Client: The target is a Roadblock/LAMTOR2 domain-containing protein from Bacteria candidate phyla.

Target sequence: MSAEPVPPGQPVAGTAPLAAASRSSRAREFRRILAEMLRIDRVRGGLVVAADGLVITSSVPRNIAIEPLAALTATLGRELEAGGDRLKRSTFHTALFSADDGTLFLGACPVGFVVVLGDREVNVGLVQWALRKALATLEGTWGARDQVPATPEEM

Starting binder: MEEEYQVNFTLPKDITEEEALEKVSKKYSPEMTKFILKIYYIVIIVFEKIFPFNKVYLSITYTKKN

The predicted pose of the binder on its target:
């Protein structure tokens, strides 16, 4: 019984749209960063949202309705940015909001906001440090490129 | 090290608007008070989607852009 070799010379497929590939690459990068944050002990979930409330990627407990949370956290992020511009002439960077049973972390990134949920016993300092490092990586990756590919459709 | 501005405050969940205004205005200017309360009420709505709570602590960090 002989194995038949694969024929060479397959036709070249057409090119995928550049804008779609760029959006997929950014989504994968955000998913990787969120997964990294989720490895931190006592982190319960996370979300990356665009400024208009569009969910870019998410990993939250199944009892949490993602779309309302995304809309509300995007609104929160936009208000935080507006306050910095208006009141302090500063750029919003990160915030944390703690309650009895947990902490919500919020950070600004080029496309919107990163949201991380920690439980009551989460190491708040560790999560905030990790979030700031992740945001700096994103700014370094995208901020170092003045030549943004063709007009982004995601904005 | 970056220059950071922090807004820090704790408010109970069931505080009335009048009581919240009085508490925040003792520490912050009128413009900052309006901002803090706007943020606080959005956070209350967000937390109602996530877990039960009795109070909220806020810590908001701004950095100066070069």
């Amino acid at each position: 019984m002989s194995a038949e070799p694969v024929p060479p010379g397959q036709p070249v497929a057409g090119t995928a749209p550049l804008a779609a590939a760029s959006r997929s690459s950014r989504a994968r990068e955000f998913r990787r960063i969120l997964a990294e944050m989720l490895r931190i002990d006592r982190v319960r979930g996370g979300l990356v949202v665009a400024a208009d409330g569009l969910v870019i990627t998410s990993s939250v407990p199944r009892n949490i309705a993602i779309e309302p949370l995304a809309a509300l956290t995007a609104t929160l992020g936009r208000e935080l940015e507006a306050g910095g511009d208006r009141l302090k002439r500063s750029t919003f960077h990160t915030a944390l909001f703690s309650a009895d049973d947990g902490t919500l972390f919020l950070g600004a990134c080029p496309v919107g906001f990163v949201v991380v949920l920690g439980d009551r016993e989460v190491n708040v300092g560790l999560v905030q440090w990790a979030l700031r490092k992740a945001l700096a990586t994103l700014e370094g990756t995208w901020g170092a490129r003045d030549q943004v590919p063709a007009t982004p459709e995601e904005m | 090290m970056e220059e950071e501005y922090q807004v820090n405050f704790t408010l109970p969940k069931d505080i009335t608007e009048e009581e919240a205004l009085e508490k925040v205005s003792k520490k912050y200017s009128p413009e900052m008070t309006k901002f803090i309360l706007k943020i606080y009420y959005i956070v209350i709505i967000v937390f109602e989607k996530i877990f039960p709570f009795n109070k909220v602590y806020l810590s908001i960090t701004y950095t100066k852009k070069n």

Consultant: All structures and binding changes here are predictions, not measurements.

Client: What does I45E do in the binder's second helix?

Consultant: It scores about level with the starting design, which remains the current lead. Glutamate touches target L72 as isoleucine does, so this contact seems not to need a fully hydrophobic side chain.

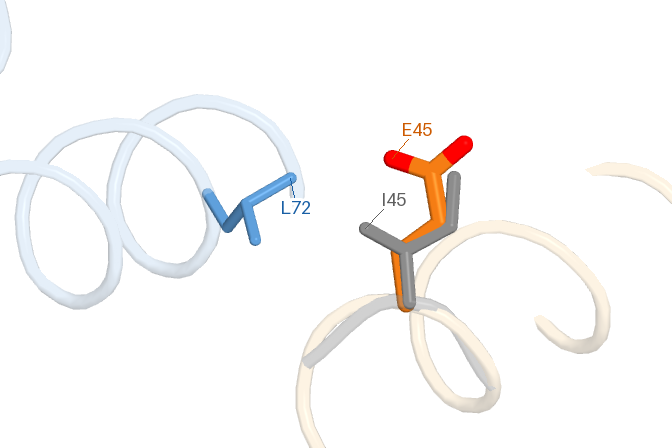
I45E beside target L72, with the old side chain gray, the new one orange and target residues blue. Each close-up shows one of several predicted models, with close polar atoms joined by dashes; only those that persist from model to model count as bonds in the text.

Client: And I60E/Y62F, in the second strand?

Consultant: The pair is predicted to diminish binding. E60 loses target F92 and puts a charge against hydrophobic L80 and F97, while F62 loses the hydrogen bond to the target's L80 backbone. Burying a charge is a plausible cost, though this variant cannot separate the two.

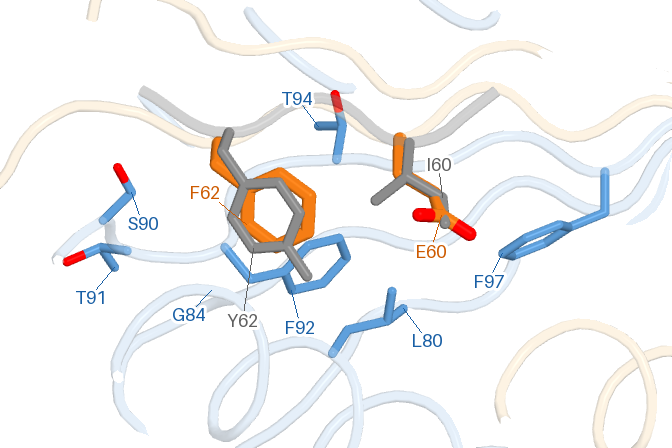
I60E/Y62F among target L80, F92 and F97.

Client: What about K55A/Y62F?

Consultant: The modelled interface holds about steady. Binder position 55 only grazes the target either way, and F62 keeps its ring against target G84, T91 and F92. The tyrosine's hydrogen bond therefore looks dispensable, which points to I60E in the previous variant.

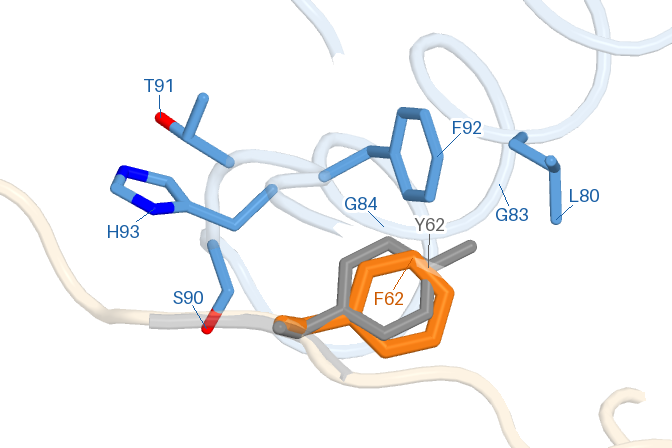
Y62F near target L80, G84, T91 and F92.

Client: How does F47G/Y62T fare?

Consultant: It scores far below the current lead. Glycine in the second helix gives up the ring's contacts with target F97, S98, A99 and L104. T62 hydrogen-bonds to target S90 but loses the tyrosine's packing. Either missing ring could be responsible, or both.

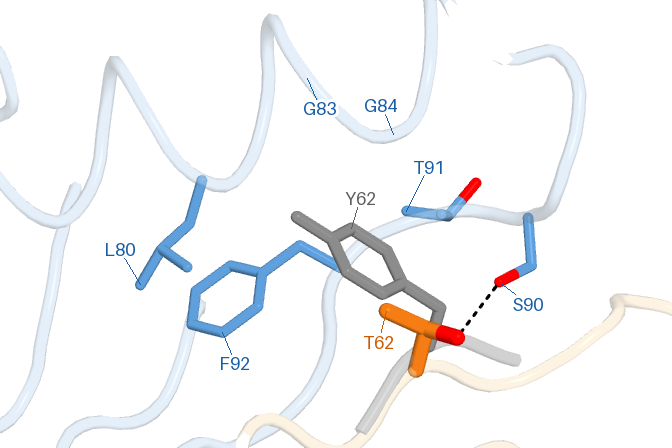
Y62T with target L80, S90 and F92.

Client: And F35M/Y57N?

Consultant: This is expected to be a weaker binder. On the helix, M35 keeps target G83 but loses L80 and L87. On the strand, N57 keeps its backbone hydrogen bond to target S98 but no longer rests against L96 and S98. Neither loss is isolated here.

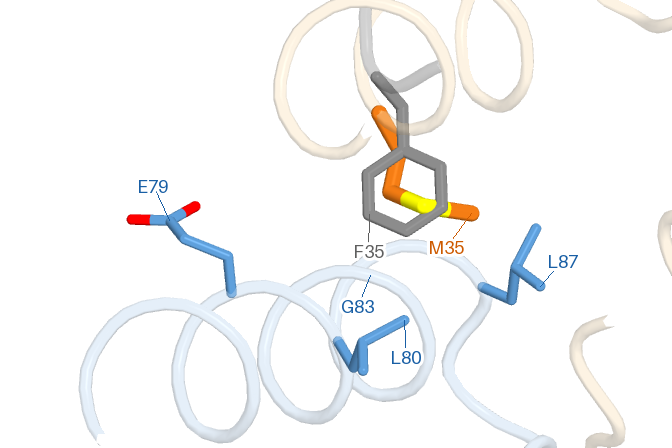
F35M beside target L80, G83 and L87.

Client: What happens with F47H alone?

Consultant: The modelled interface deteriorates. Histidine gains a hydrogen bond to the target's F97 backbone but loses contact with S98 and L104. This largely hydrophobic patch appears to prefer a nonpolar ring.

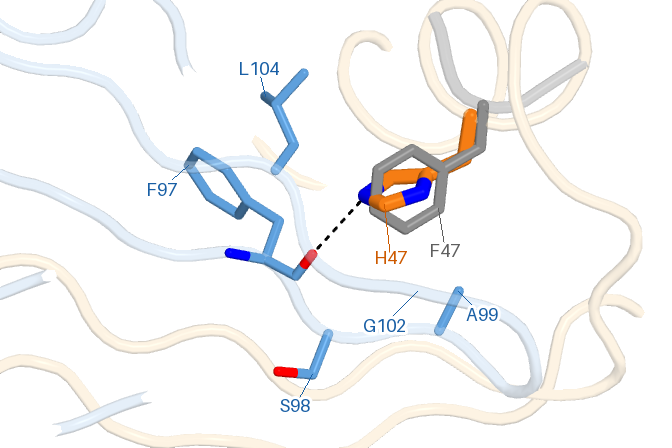
F47H among target F97, S98, A99 and L104.

Client: And F51H/V56T?

Consultant: It scores below the current lead. In the binder's loop after the second helix, F51 lies against target A99, D101 and G102, whereas histidine retains only D101. Binder position 56 hardly reaches the target either way. Reduced loop packing may explain the result, though V56T could also affect the binder's own strand.

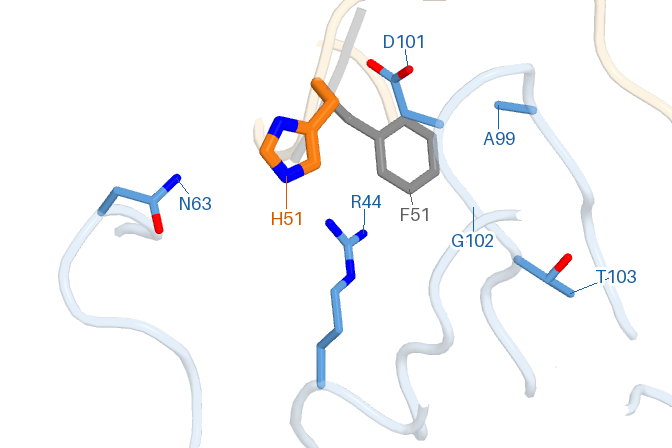
F51H near target A99, D101 and G102.

Client: What does T63I do?

Consultant: It is predicted to boost binding, and this variant becomes the current lead. This second-strand position keeps its backbone hydrogen bond to target T91, and isoleucine adds contact with H93. Binder K65 also reaches T91. The larger nonpolar side chain probably reinforces the strand pairing by covering the histidine ring.

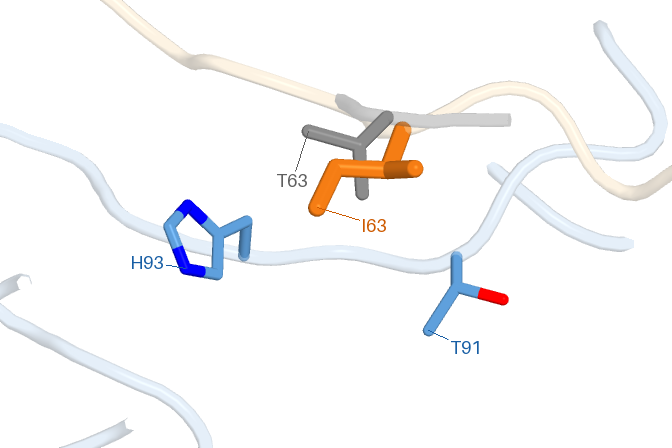
T63I with target T91 and H93.

Client: How about K38R on that background?

Consultant: Predicted binding is essentially unchanged, so K38 stays. Both helix residues form a salt bridge with target E79, suggesting that either positive group serves.

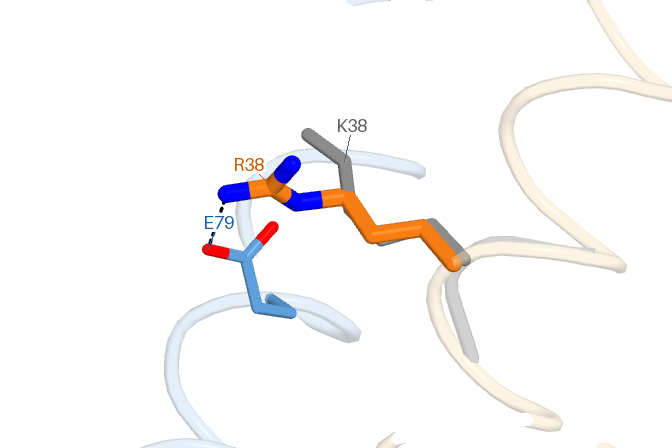
K38R beside target E79.

Client: And F53I, in the loop?

Consultant: This is expected to be a much weaker binder. Both side chains touch target A99, so the contacts do not explain the drop. The ring might help shape the binder's loop, but that is conjecture.

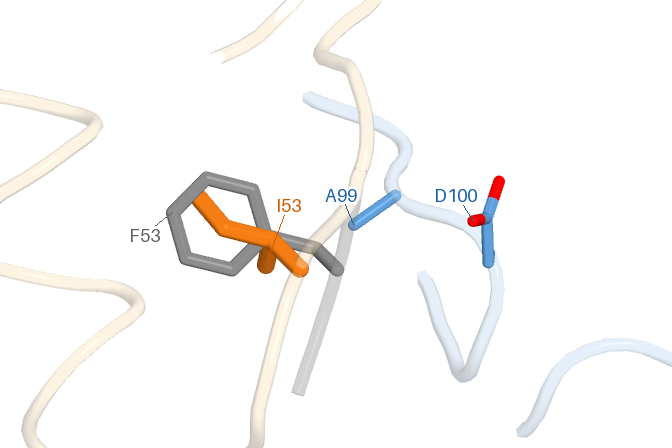
F53I near target A99 and D100.

Client: What comes of F35L/K64L?

Consultant: It scores on a par with the current lead and is not kept. L35 loses target L80 and L87, while binder position 64 remains at the fringe, near target R89 and S90. Methionine at 35 sheds the same contacts, which hints that Y57N is the costlier half of F35M/Y57N.

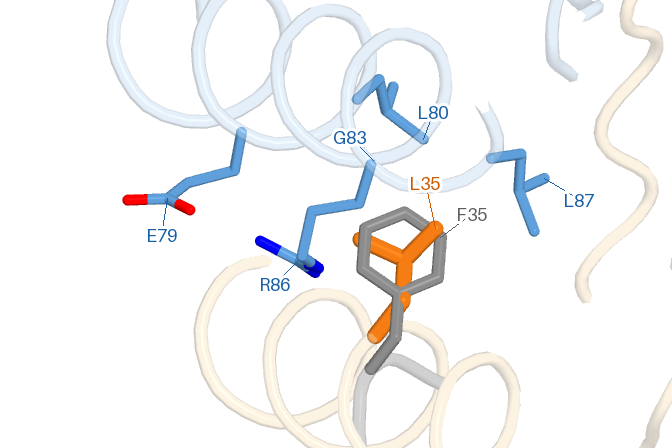
F35L with target L80, G83 and L87.

Client: And F47Y/K49R?

Consultant: Together they are predicted to diminish binding. Y47 hydrogen-bonds to the backbones of target F97 and L104 but loses S98, and R49 adds target P68 to its L72 contact. As with F47H, a polar group at 47 may cost more to bury than its bonds repay, although K49R could contribute.

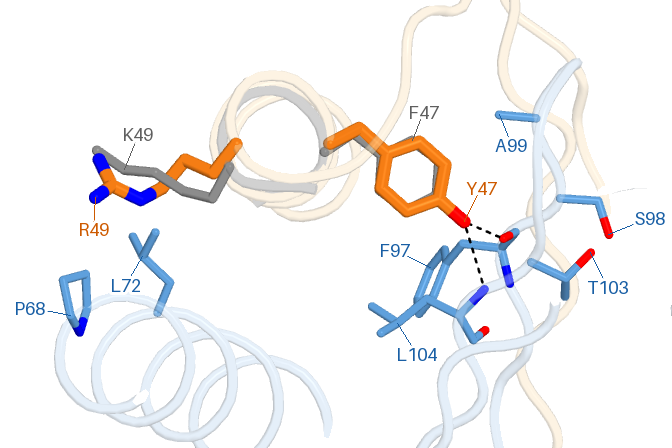
F47Y/K49R among target P68, L72, F97 and L104.

Client: What about M1G/V46I?

Consultant: The modelled interface improves, and both mutations enter the current lead. Binder position 1 has no lasting target contact either way. On the helix, V46 touches target L72, while isoleucine also reaches T73 and L76, although binder I50 loses target L69 and L117. Fuller packing against the target's helix is the likely reason, but V46I is not tested alone.

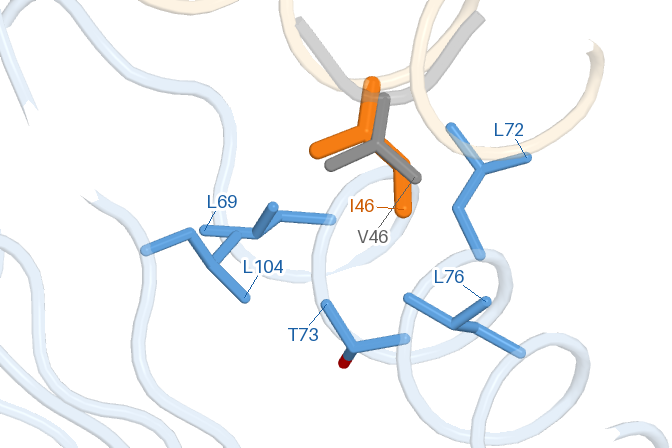
V46I beside target L72, T73 and L76.

Client: How does F51Y compare?

Consultant: It scores about the same, so F51 stays. Tyrosine hydrogen-bonds to the backbones of target T103 and G118 but leaves A99. The new bonds may only offset that loss and the cost of stripping water from the hydroxyl.

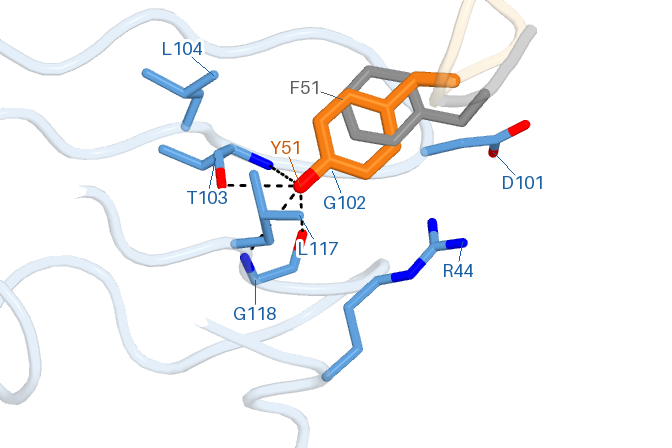
F51Y near target D101, G102, T103 and G118.

Client: And N54S/L58I?

Consultant: Expected binding hardly moves, and neither is carried forward. In the loop, serine preserves asparagine's hydrogen bonds to target D100. On the strand, isoleucine still meets target F97, though binder I39 and I60 lose touch with it. Both replacements seem to do much the same job as the originals.

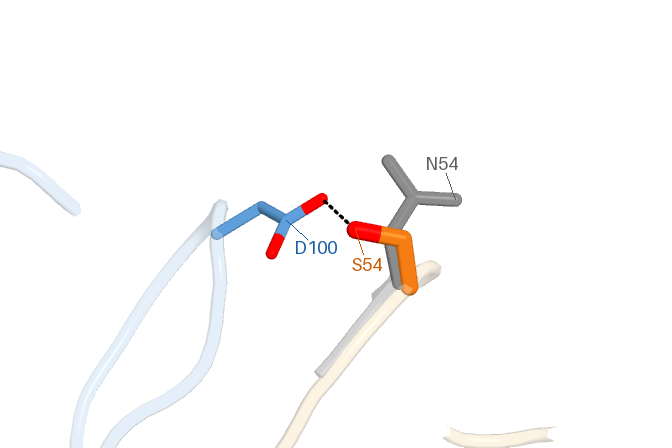
N54S with target D100.

Client: What does S59E/Y62N do?

Consultant: The modelled interface deteriorates sharply, and the binder shifts on the target. E59 loses the backbone hydrogen bond to target L96, and N62 only skims the surface where tyrosine sits snugly. The salt bridge from binder E4 to target R132 also disappears. Either mutation might unsettle the strand pairing.

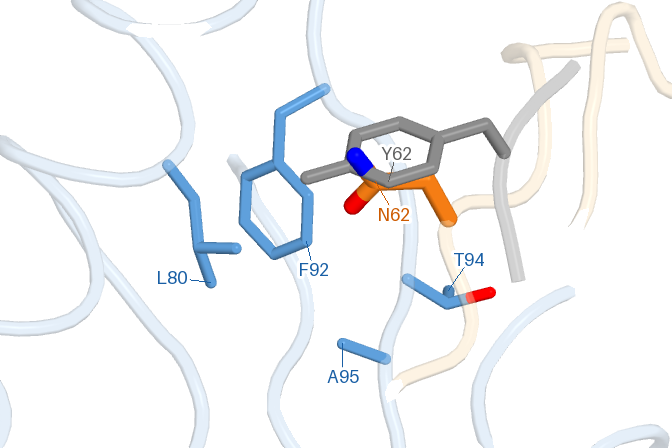
Y62N near target L80, F92, T94 and A95, with the old binder overlaid on the new pose.

Client: And Y62N by itself?

Consultant: It scores far below the current lead. Asparagine retains target F92 but loses G84, S90, T91 and the hydrogen bond to L80, so this mutation suffices for a large drop. Since phenylalanine is tolerated here, the aromatic ring is probably what matters.

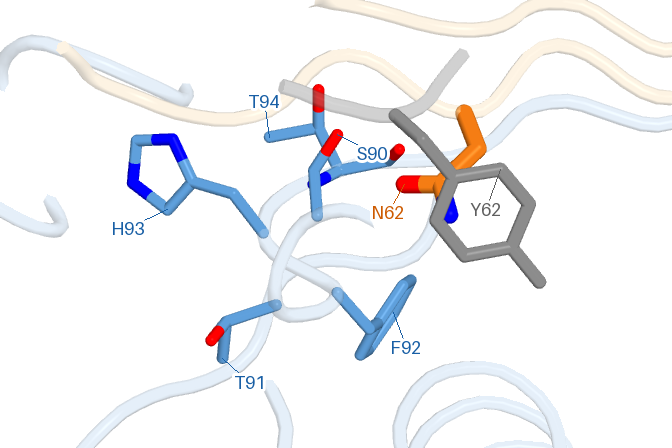
Y62N near target S90, T91 and F92, with the old binder overlaid on the new pose.

Client: What about I39V/P52K?

Consultant: This is expected to be a stronger binder and becomes the current lead. On the helix, V39 keeps target L80 and F97 but loses L76 and E79. In the loop, proline only brushes target D101, whereas K52 hydrogen-bonds to it through the backbone. Lysine has the backbone NH that proline lacks, a plausible source of the gain, though the two mutations are not separated.

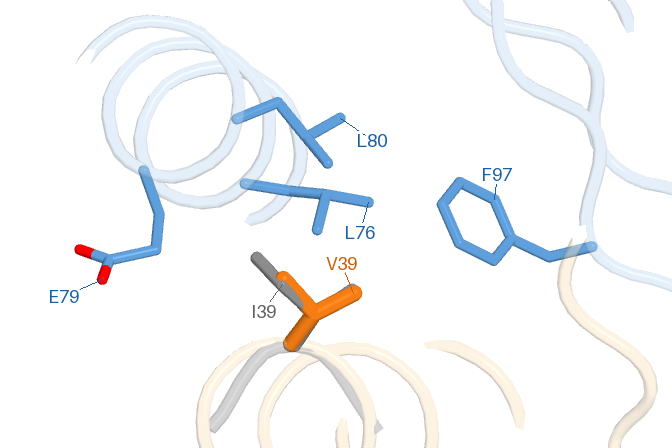
I39V among target L76, E79, L80 and F97.

Client: And F51Y with those in place?

Consultant: Predicted binding again stays about level, and the mutation is not kept. Tyrosine bonds to the target's T103 and G118 backbones, now retaining A99 and adding R44. Losing A99 thus seems a poor explanation for the earlier tie; the hydroxyl may simply bring no net benefit.

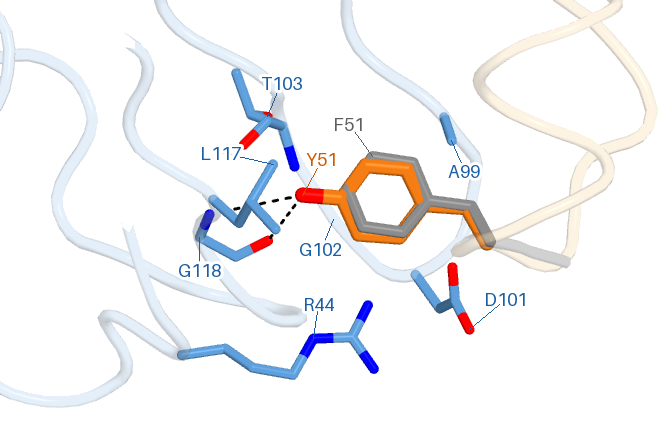
F51Y with target R44, A99, T103 and G118.

Client: Which design comes out best overall?

Consultant: The one carrying M1G/I39V/V46I/P52K/T63I. It scores far above the start, and its interface is modelled with confidence.

Its sequence: GEEEYQVNFTLPKDITEEEALEKVSKKYSPEMTKFILKVYYIVIIIFEKIFKFNKVYLSITYIKKN

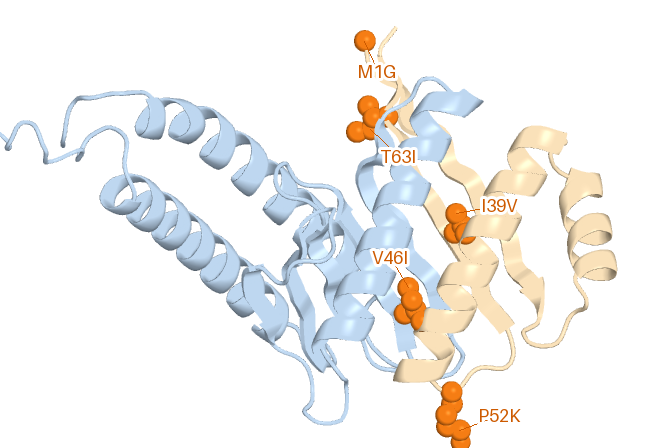
The whole final complex, with the target pale blue, the binder pale orange and side chains that differ from the start as orange spheres.

Client: So what does this target want from a binder?

Consultant: The predictions favor a strand whose backbone pairs along target T91 to S98, beside a helix covering target L72, L76, L80 and F97. On the binder's strand, they favor an aromatic ring at 62, isoleucine at 63, and probably a hydrophobic residue at 60 and tyrosine at 57. On its helix, they favor phenylalanine at 47 and probably isoleucine at 46. Lysine or arginine at 38 suits target E79, and binder positions 35 and 45 allow some variation.

In the binder's loop, they favor phenylalanine at 53, phenylalanine or tyrosine at 51, and possibly a backbone at 52 that can bond to target D101. They disfavor small or polar replacements for the rings at 47 and 62, isoleucine at 53, and probably a buried charge at 60. Extra side-chain hydrogen bonds at 47 or 51 bring no predicted gain, so preserving the nonpolar packing comes first.